Engineer: The target is a C-type lectin domain-containing protein from Ovalentaria: SHNHKYECDVGWQSFQAGCYKLLSEKSDWNVAQKACQKMDANLVSIHTLPEMEFIIRNIKKDLDQVWIGLHDREMQMDFQWTDHTPVIFTFWHPYEPNNFRNTQEDCVSMWGPDARWDDVPCNTSLPFICKKLGTKSDGKPQNQECKQVLNVFFHCICC

The starting antibody Fv, numbered sequentially along each chain, is: VH: EVQLVQSGAEVKKPGESLKISCQAFGYDFTKFNIEWIRQMPGQGLEWIGLIVPALGYTNYNENFKGQATLSADKSSSTAYLQWSSLKASDTAMYFCARRVSGPSSAFRSDYWGQGTMVTVSS VL: DVVMTQTPLSLPVTPGEPASISCTSGQSLLHSRGNNYLHWYLQKPGQSPKLLIYKGSDRFSGVPDRFSGSGSGTDFTLKISRVEAEDVGVYFCSQTLETPRTFGQGTKLEIK

Co-folded model of the target and the binder:
Amino acid sequence: SHNHKYECDVGWQSFQAGCYKLLSEKSDWNVAQKACQKMDANLVSIHTLPEMEFIIRNIKKDLDQVWIGLHDREMQMDFQWTDHTPVIFTFWHPYEPNNFRNTQEDCVSMWGPDARWDDVPCNTSLPFICKKLGTKSDGKPQNQECKQVLNVFFHCICC
Amino acid sequence: EVQLVQSGAEVKKPGESLKISCQAFGYDFTKFNIEWIRQMPGQGLEWIGLIVPALGYTNYNENFKGQATLSADKSSSTAYLQWSSLKASDTAMYFCARRVSGPSSAFRSDYWGQGTMVTVSS
Amino acid sequence: DVVMTQTPLSLPVTPGEPASISCTSGQSLLHSRGNNYLHWYLQKPGQSPKLLIYKGSDRFSGVPDRFSGSGSGTDFTLKISRVEAEDVGVYFCSQTLETPRTFGQGTKLEIK
Repeated sequence: SHNHKYECDVGWQSFQAGCYKLLSEKSDWNVAQKACQKMDANLVSIHTLPEMEFIIRNIKKDLDQVWIGLHDREMQMDFQWTDHTPVIFTFWHPYEPNNFRNTQEDCVSMWGPDARWDDVPCNTSLPFICKKLGTKSDGKPQNQECKQVLNVFFHCICC
Repeated sequence: EVQLVQSGAEVKKPGESLKISCQAFGYDFTKFNIEWIRQMPGQGLEWIGLIVPALGYTNYNENFKGQATLSADKSSSTAYLQWSSLKASDTAMYFCARRVSGPSSAFRSDYWGQGTMVTVSS
Repeated sequence: DVVMTQTPLSLPVTPGEPASISCTSGQSLLHSRGNNYLHWYLQKPGQSPKLLIYKGSDRFSGVPDRFSGSGSGTDFTLKISRVEAEDVGVYFCSQTLETPRTFGQGTKLEIK
């Protein structure tokens, strides 16, 4: 059986099927998401402890605070990833999220030496992490026009 | 009741290694961080680093990288500080403390262990 | 590293009199949520530090109301309205905004 490797564009780091890139230039959350979209990516989504650990050690490193793709901008306290993957794993600081000041359009950052999550005003200027799917290591590019397979969130199946 | 209980005092010679334990009681060990702080005789407090027990992730003061190693055992709710190749200048009281992370707590340390005196003499 | 400067370093006080300790940070500690990431501790000889005041002004559980904290940004003050014999020890301020966490050098409060 072939143990598939996923390849990433130059300047992106690989973990499992995903590719990750830190953008050190600070921007507000909306600008950061649009910058990721221009690279066919989204602000990073995080689904497991191993993925969180990979990001902290390899991508975020010594930066104190970075944007991630979690937000409740559409509906208060209904947090969603910008890439529309399910929100199952969370890593909040104790007593967060707490709807500080105004509960509308909160955005989420990793903050502090333990990199737990915190809801902050979306106009805060921060570096950010983008995530996109990698291409399979057999040299074939990932098919970006793959059909929807499920009703909610789809990944292209290009094998 | 929240309590951190550290291992007992130790007397060491230069070049020996050290391992101090800090056992947590009265709270969910994986929801909070453990930080380590030392105090040399007659002097102030130096932050060594912290561990995030949920991840095993560590963050060190640059002054102690390569010397200090932090670890945690979730099953026994115990954090450890290891120190390699002790010097006489490492004679100090070593404390563990529970750190409540995030903006609501302002990352305060609310409960401290009783301290472990480590004496390194040639 | 954020330098924390305490004054005075030694504070002899007559019982029943007020006491005041200053703490100055090398950079502003005012940050998220309008909080100050500055905390005060008391350490008696042979004991661990105990939290007195967090976020610059919030009294920790069980701390007598004769202890109060004030200030914001770079300048903070701990006050004891009436010093008692049990208040003897070394007082530390500490910042938690920047890594590494740093402490003031301590103020030794003594009964004269």

Analyst: All structures and outcomes here are computed predictions, not measurements.

Engineer: What does heavy L50F/S104A/F107K do?

Analyst: Heavy L50 rests on target P113, heavy S104 hydrogen-bonds to target E96 and N98, and heavy F107 lies against target H93, W111, G112 and P113. Predicted affinity is higher, making this the best design so far. Heavy F50 keeps target P113, heavy A104 only grazes target E96, and heavy K107 retains target W111. Nearby, heavy F32 gains target Y95, heavy L55 trades target L49 for D114, heavy Y57 trades target I56 for P113, and heavy P103 loses target E96. The repacking may outweigh the lost hydrogen bonds, but no single mutation can be credited.

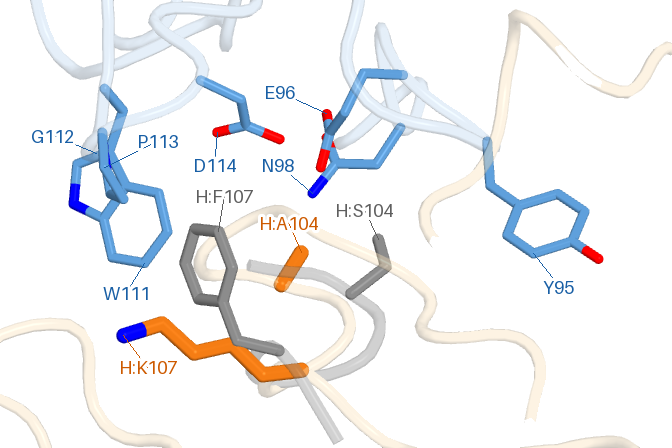
Heavy F107K and S104A near target E96, N98 and W111, with old side chains gray, new ones orange and target residues blue. Each close-up shows one of several predicted models, with close polar atoms joined by dashes; the text counts only contacts that most of the models share.

Engineer: What about heavy G102Q?

Analyst: This CDR-H3 glycine hydrogen-bonds through its backbone to target H93. The mutant comes out far behind in the prediction. It cannot be placed reliably, so its contacts are unknown. The loop may need glycine's flexibility or small size.

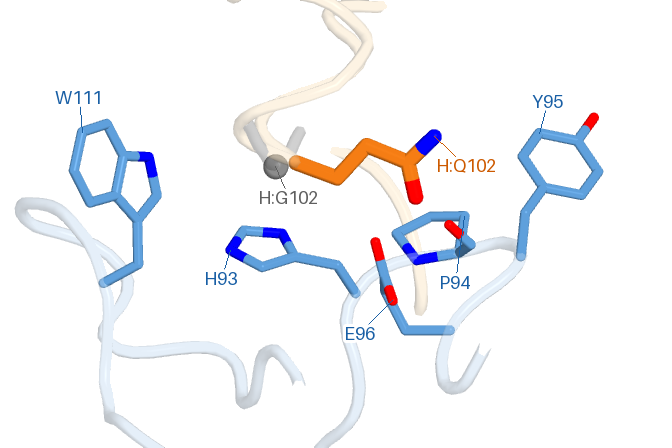
Heavy G102Q with target H93, P94 and Y95.

Engineer: And heavy F50Y/L55Y/G102S?

Analyst: Heavy F50 meets target P113, heavy L55 contacts target E53, I56, F91 and D114, and heavy G102 bonds to target H93. Predicted affinity is much lower, and the binding geometry is uncertain. Losing the glycine again is a plausible cause, though either tyrosine could contribute.

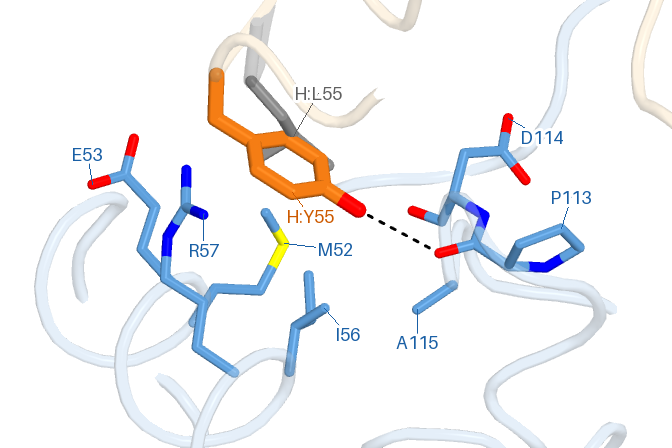
Heavy L55Y with target E53, I56 and D114.

Engineer: How does heavy K31T/Y57K with light Y37G fare?

Analyst: Heavy K31 brushes target P94 and R116, heavy Y57 sits against target P113, and light Y37 skims target W111. The combination is predicted to be very damaging. No dependable complex emerges. Removing both aromatic rings may cost packing, but their effects cannot be separated here.

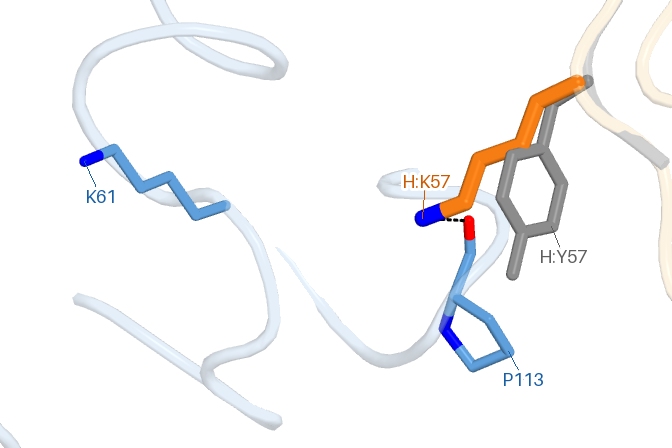
Heavy Y57K with target K61 and P113.

Engineer: What happens with heavy N33R/P103W/S105F?

Analyst: Heavy N33 hydrogen-bonds to target D114, heavy P103 fits against target W111 and D118, and heavy S105 grazes target P94 and Y95. This mutant falls far behind in the prediction, with no trustworthy placement. Three larger side chains may crowd the interface.

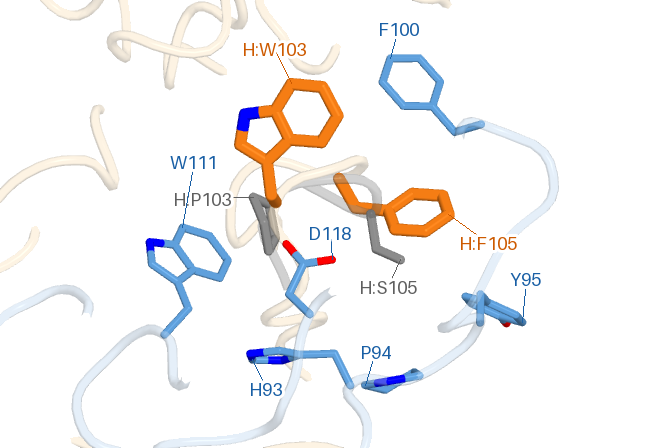
Heavy P103W and S105F with target P94, Y95, W111 and D118.

Engineer: And heavy D110E?

Analyst: Heavy D110, in CDR-H3, just reaches target Y95. The mutation is predicted to be tolerated, with no real gain, and is not kept. The longer glutamate hydrogen-bonds to that tyrosine, but the cost of shedding water and ordering the side chain may cancel the benefit.

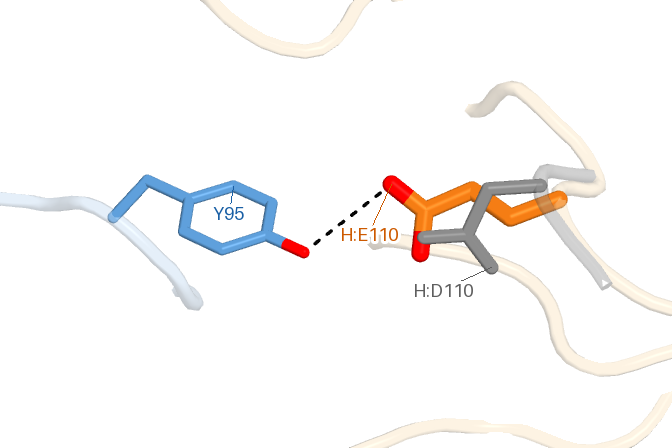
Heavy D110E with target Y95.

Engineer: What about heavy A54I?

Analyst: This CDR-H2 alanine touches target F91. The mutation is predicted to be advantageous and joins the best design so far. Isoleucine keeps that contact and reaches target L49 on a helix, probably covering more of a hydrophobic patch.

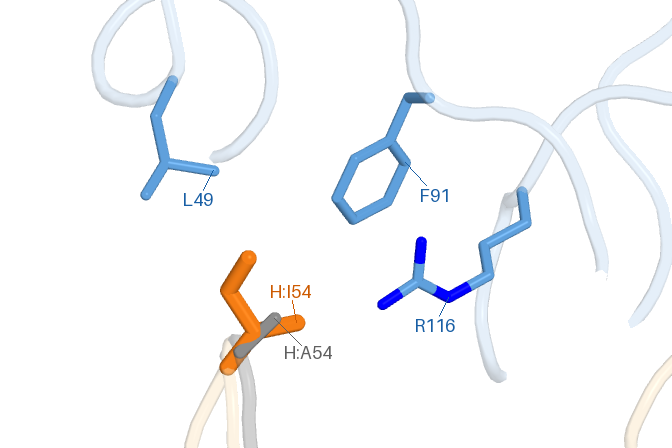
Heavy A54I with target L49 and F91.

Engineer: How does heavy P103V compare?

Analyst: The proline lies against target W111 and D118, both on strands. Predicted affinity is lower. Valine keeps only the tryptophan contact, and may also leave CDR-H3 less rigid.

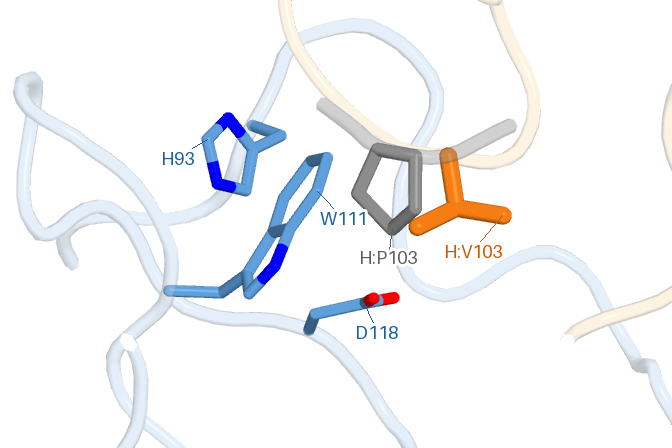
Heavy P103V with target H93, W111 and D118.

Engineer: And heavy F50V with light G34Q/Y37L?

Analyst: Heavy F50 contacts target P113, light G34 has no consistent partner, and light Y37 brushes target W111. Together the mutations are predicted to be highly damaging. The modelled arrangement is too uncertain to read. Lost aromatic bulk or a distorted CDR-L1 could be responsible.

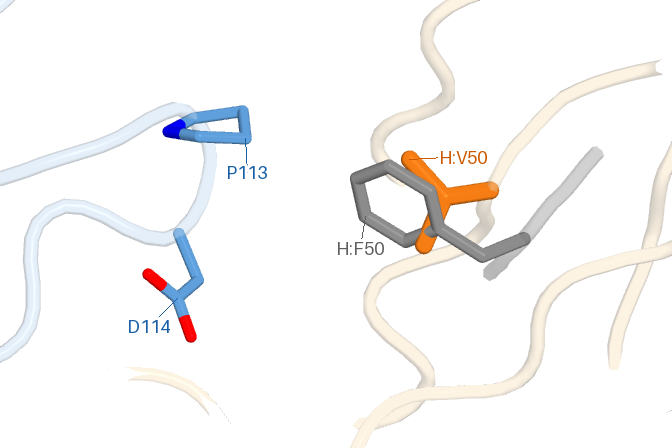
Heavy F50V with target P113 and D114.

Engineer: What does heavy T30I/I54F with light R33D do?

Analyst: The heavy T30 backbone hydrogen-bonds to target R116, heavy I54 covers target L49 and F91, and light R33 forms a salt bridge with target D118. Predicted affinity is far lower. Both heavy positions keep their contacts, while light D33 loses the bridge and merely grazes target W111. Putting a negative charge near an acidic patch is the likeliest cause, although this mutant does not isolate it.

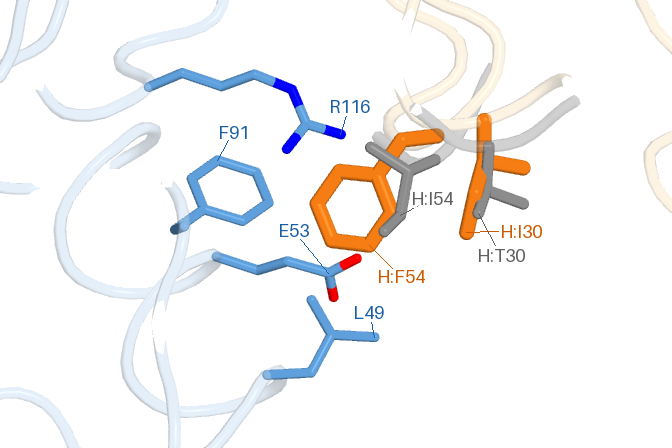
Heavy I54F and T30I with target L49, F91 and R116.

Engineer: What about heavy K107R?

Analyst: The CDR-H3 lysine leans on target W111. Predicted affinity is about unchanged, so lysine stays. Arginine makes the same contact, suggesting that one long, positive side chain serves much like the other.

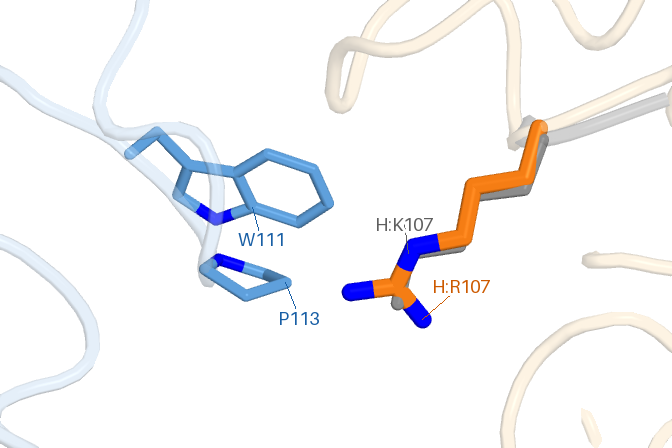
Heavy K107R with target W111 and P113.

Engineer: And heavy S101T/S105R with light R33Y?

Analyst: Heavy S101 hydrogen-bonds to target H93 and D114, heavy S105 skims target P94 and Y95, and light R33 pairs with target D118. The prediction puts this mutant far behind and offers no reliable orientation. Tyrosine cannot form the salt bridge, and the heavy mutations may also disturb CDR-H3.

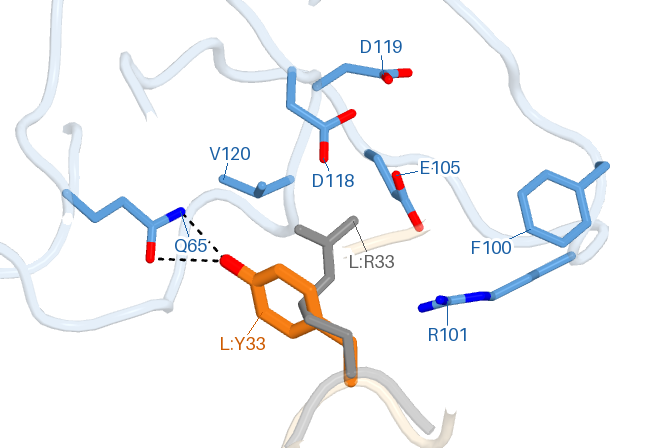
Light R33Y with target E105, D118 and D119.

Engineer: How does heavy K107L fare?

Analyst: The lysine's partner is still target W111. Leucine comes out ahead in the prediction and is carried forward. It touches the same residue, so the contacts alone do not explain the gain. Perhaps an uncharged side chain is easier to bury beside the tryptophan than lysine or arginine.

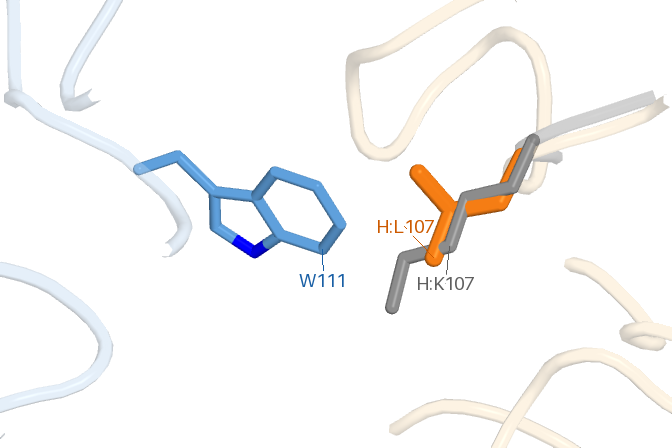
Heavy K107L with target W111.

Engineer: What happens with heavy S101H?

Analyst: The serine hydrogen-bonds to target H93 and D114. Histidine is predicted to be severely damaging. Yet it still bonds to target D114, bonds through its backbone to target H93, and lies against both, plus target W111, G112 and P113. Those contacts do not account for the loss; the ring may strain a site sized for serine.

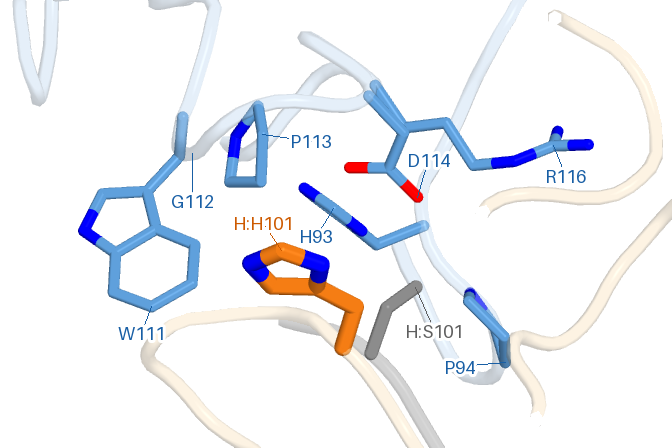
Heavy S101H with target H93, W111, P113 and D114.

Engineer: And light Y37G alone?

Analyst: This CDR-L1 tyrosine has only a glancing contact with target W111. Predicted affinity is much lower. Glycine makes no lasting target contact, but so small a change hardly explains the result. The ring may support neighbouring loops, which would also fit both earlier mutants that replace it.

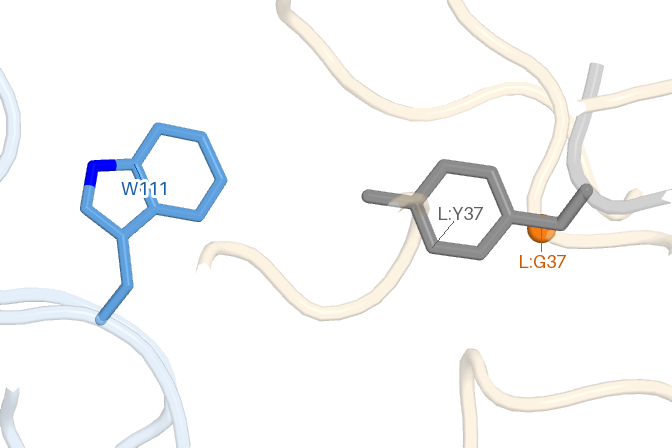
Light Y37G with target W111.

Engineer: What about heavy P103W alone?

Analyst: The proline sits against target W111 and D118. This mutant comes out behind in the prediction. Despite its size, tryptophan only brushes both residues. As with valine, proline's compact, constrained shape seems to fit better.

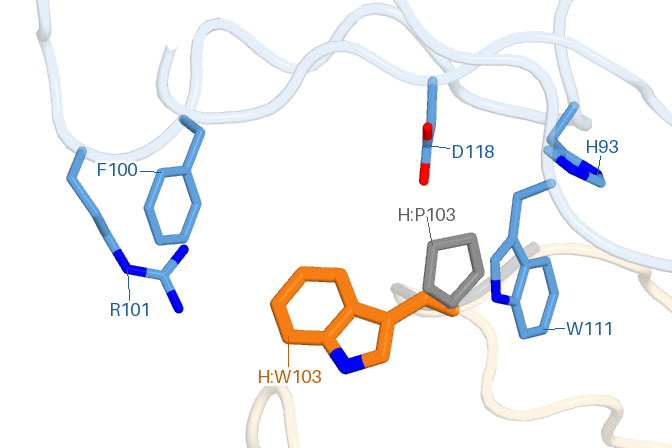
Heavy P103W with target H93, W111 and D118.

Engineer: Which design is best overall?

Analyst: Heavy L50F/A54I/S104A/F107L with the original light chain, whose predicted affinity is far higher than the start's and whose interface is confidently modelled: VH: EVQLVQSGAEVKKPGESLKISCQAFGYDFTKFNIEWIRQMPGQGLEWIGFIVPILGYTNYNENFKGQATLSADKSSSTAYLQWSSLKASDTAMYFCARRVSGPASALRSDYWGQGTMVTVSS VL: DVVMTQTPLSLPVTPGEPASISCTSGQSLLHSRGNNYLHWYLQKPGQSPKLLIYKGSDRFSGVPDRFSGSGSGTDFTLKISRVEAEDVGVYFCSQTLETPRTFGQGTKLEIK

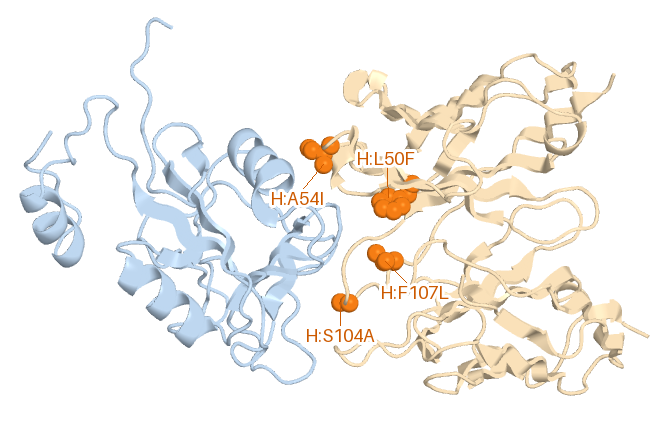
The whole final complex, with the target pale blue, the binder pale orange and side chains that differ from the start as orange spheres.

Engineer: What does this target want from a binder?

Analyst: The predictions favor hydrophobic packing around a closely fitted polar centre. Isoleucine at heavy 54 suits target L49 and F91, and leucine at heavy 107 suits target W111. Heavy F50 and Y57 meet target P113, while heavy F32 and V100 cover target P94 and Y95, though none of these four is tested alone.

In CDR-H3, they favor small heavy S101 and G102 for hydrogen bonds to target H93, with the serine also bonding to target D114, followed by compact heavy P103. Heavy N33 and the heavy T30 backbone add bonds to target D114 and R116, respectively. They also favor keeping light Y37 and, on evidence from combined mutations only, positive light R33 beside target D118.

They disfavor enlarging heavy 101 to 103, stripping the ring from light 37, and probably removing or reversing the charge at light 33. An extra contact or hydrogen bond does not by itself raise predicted affinity.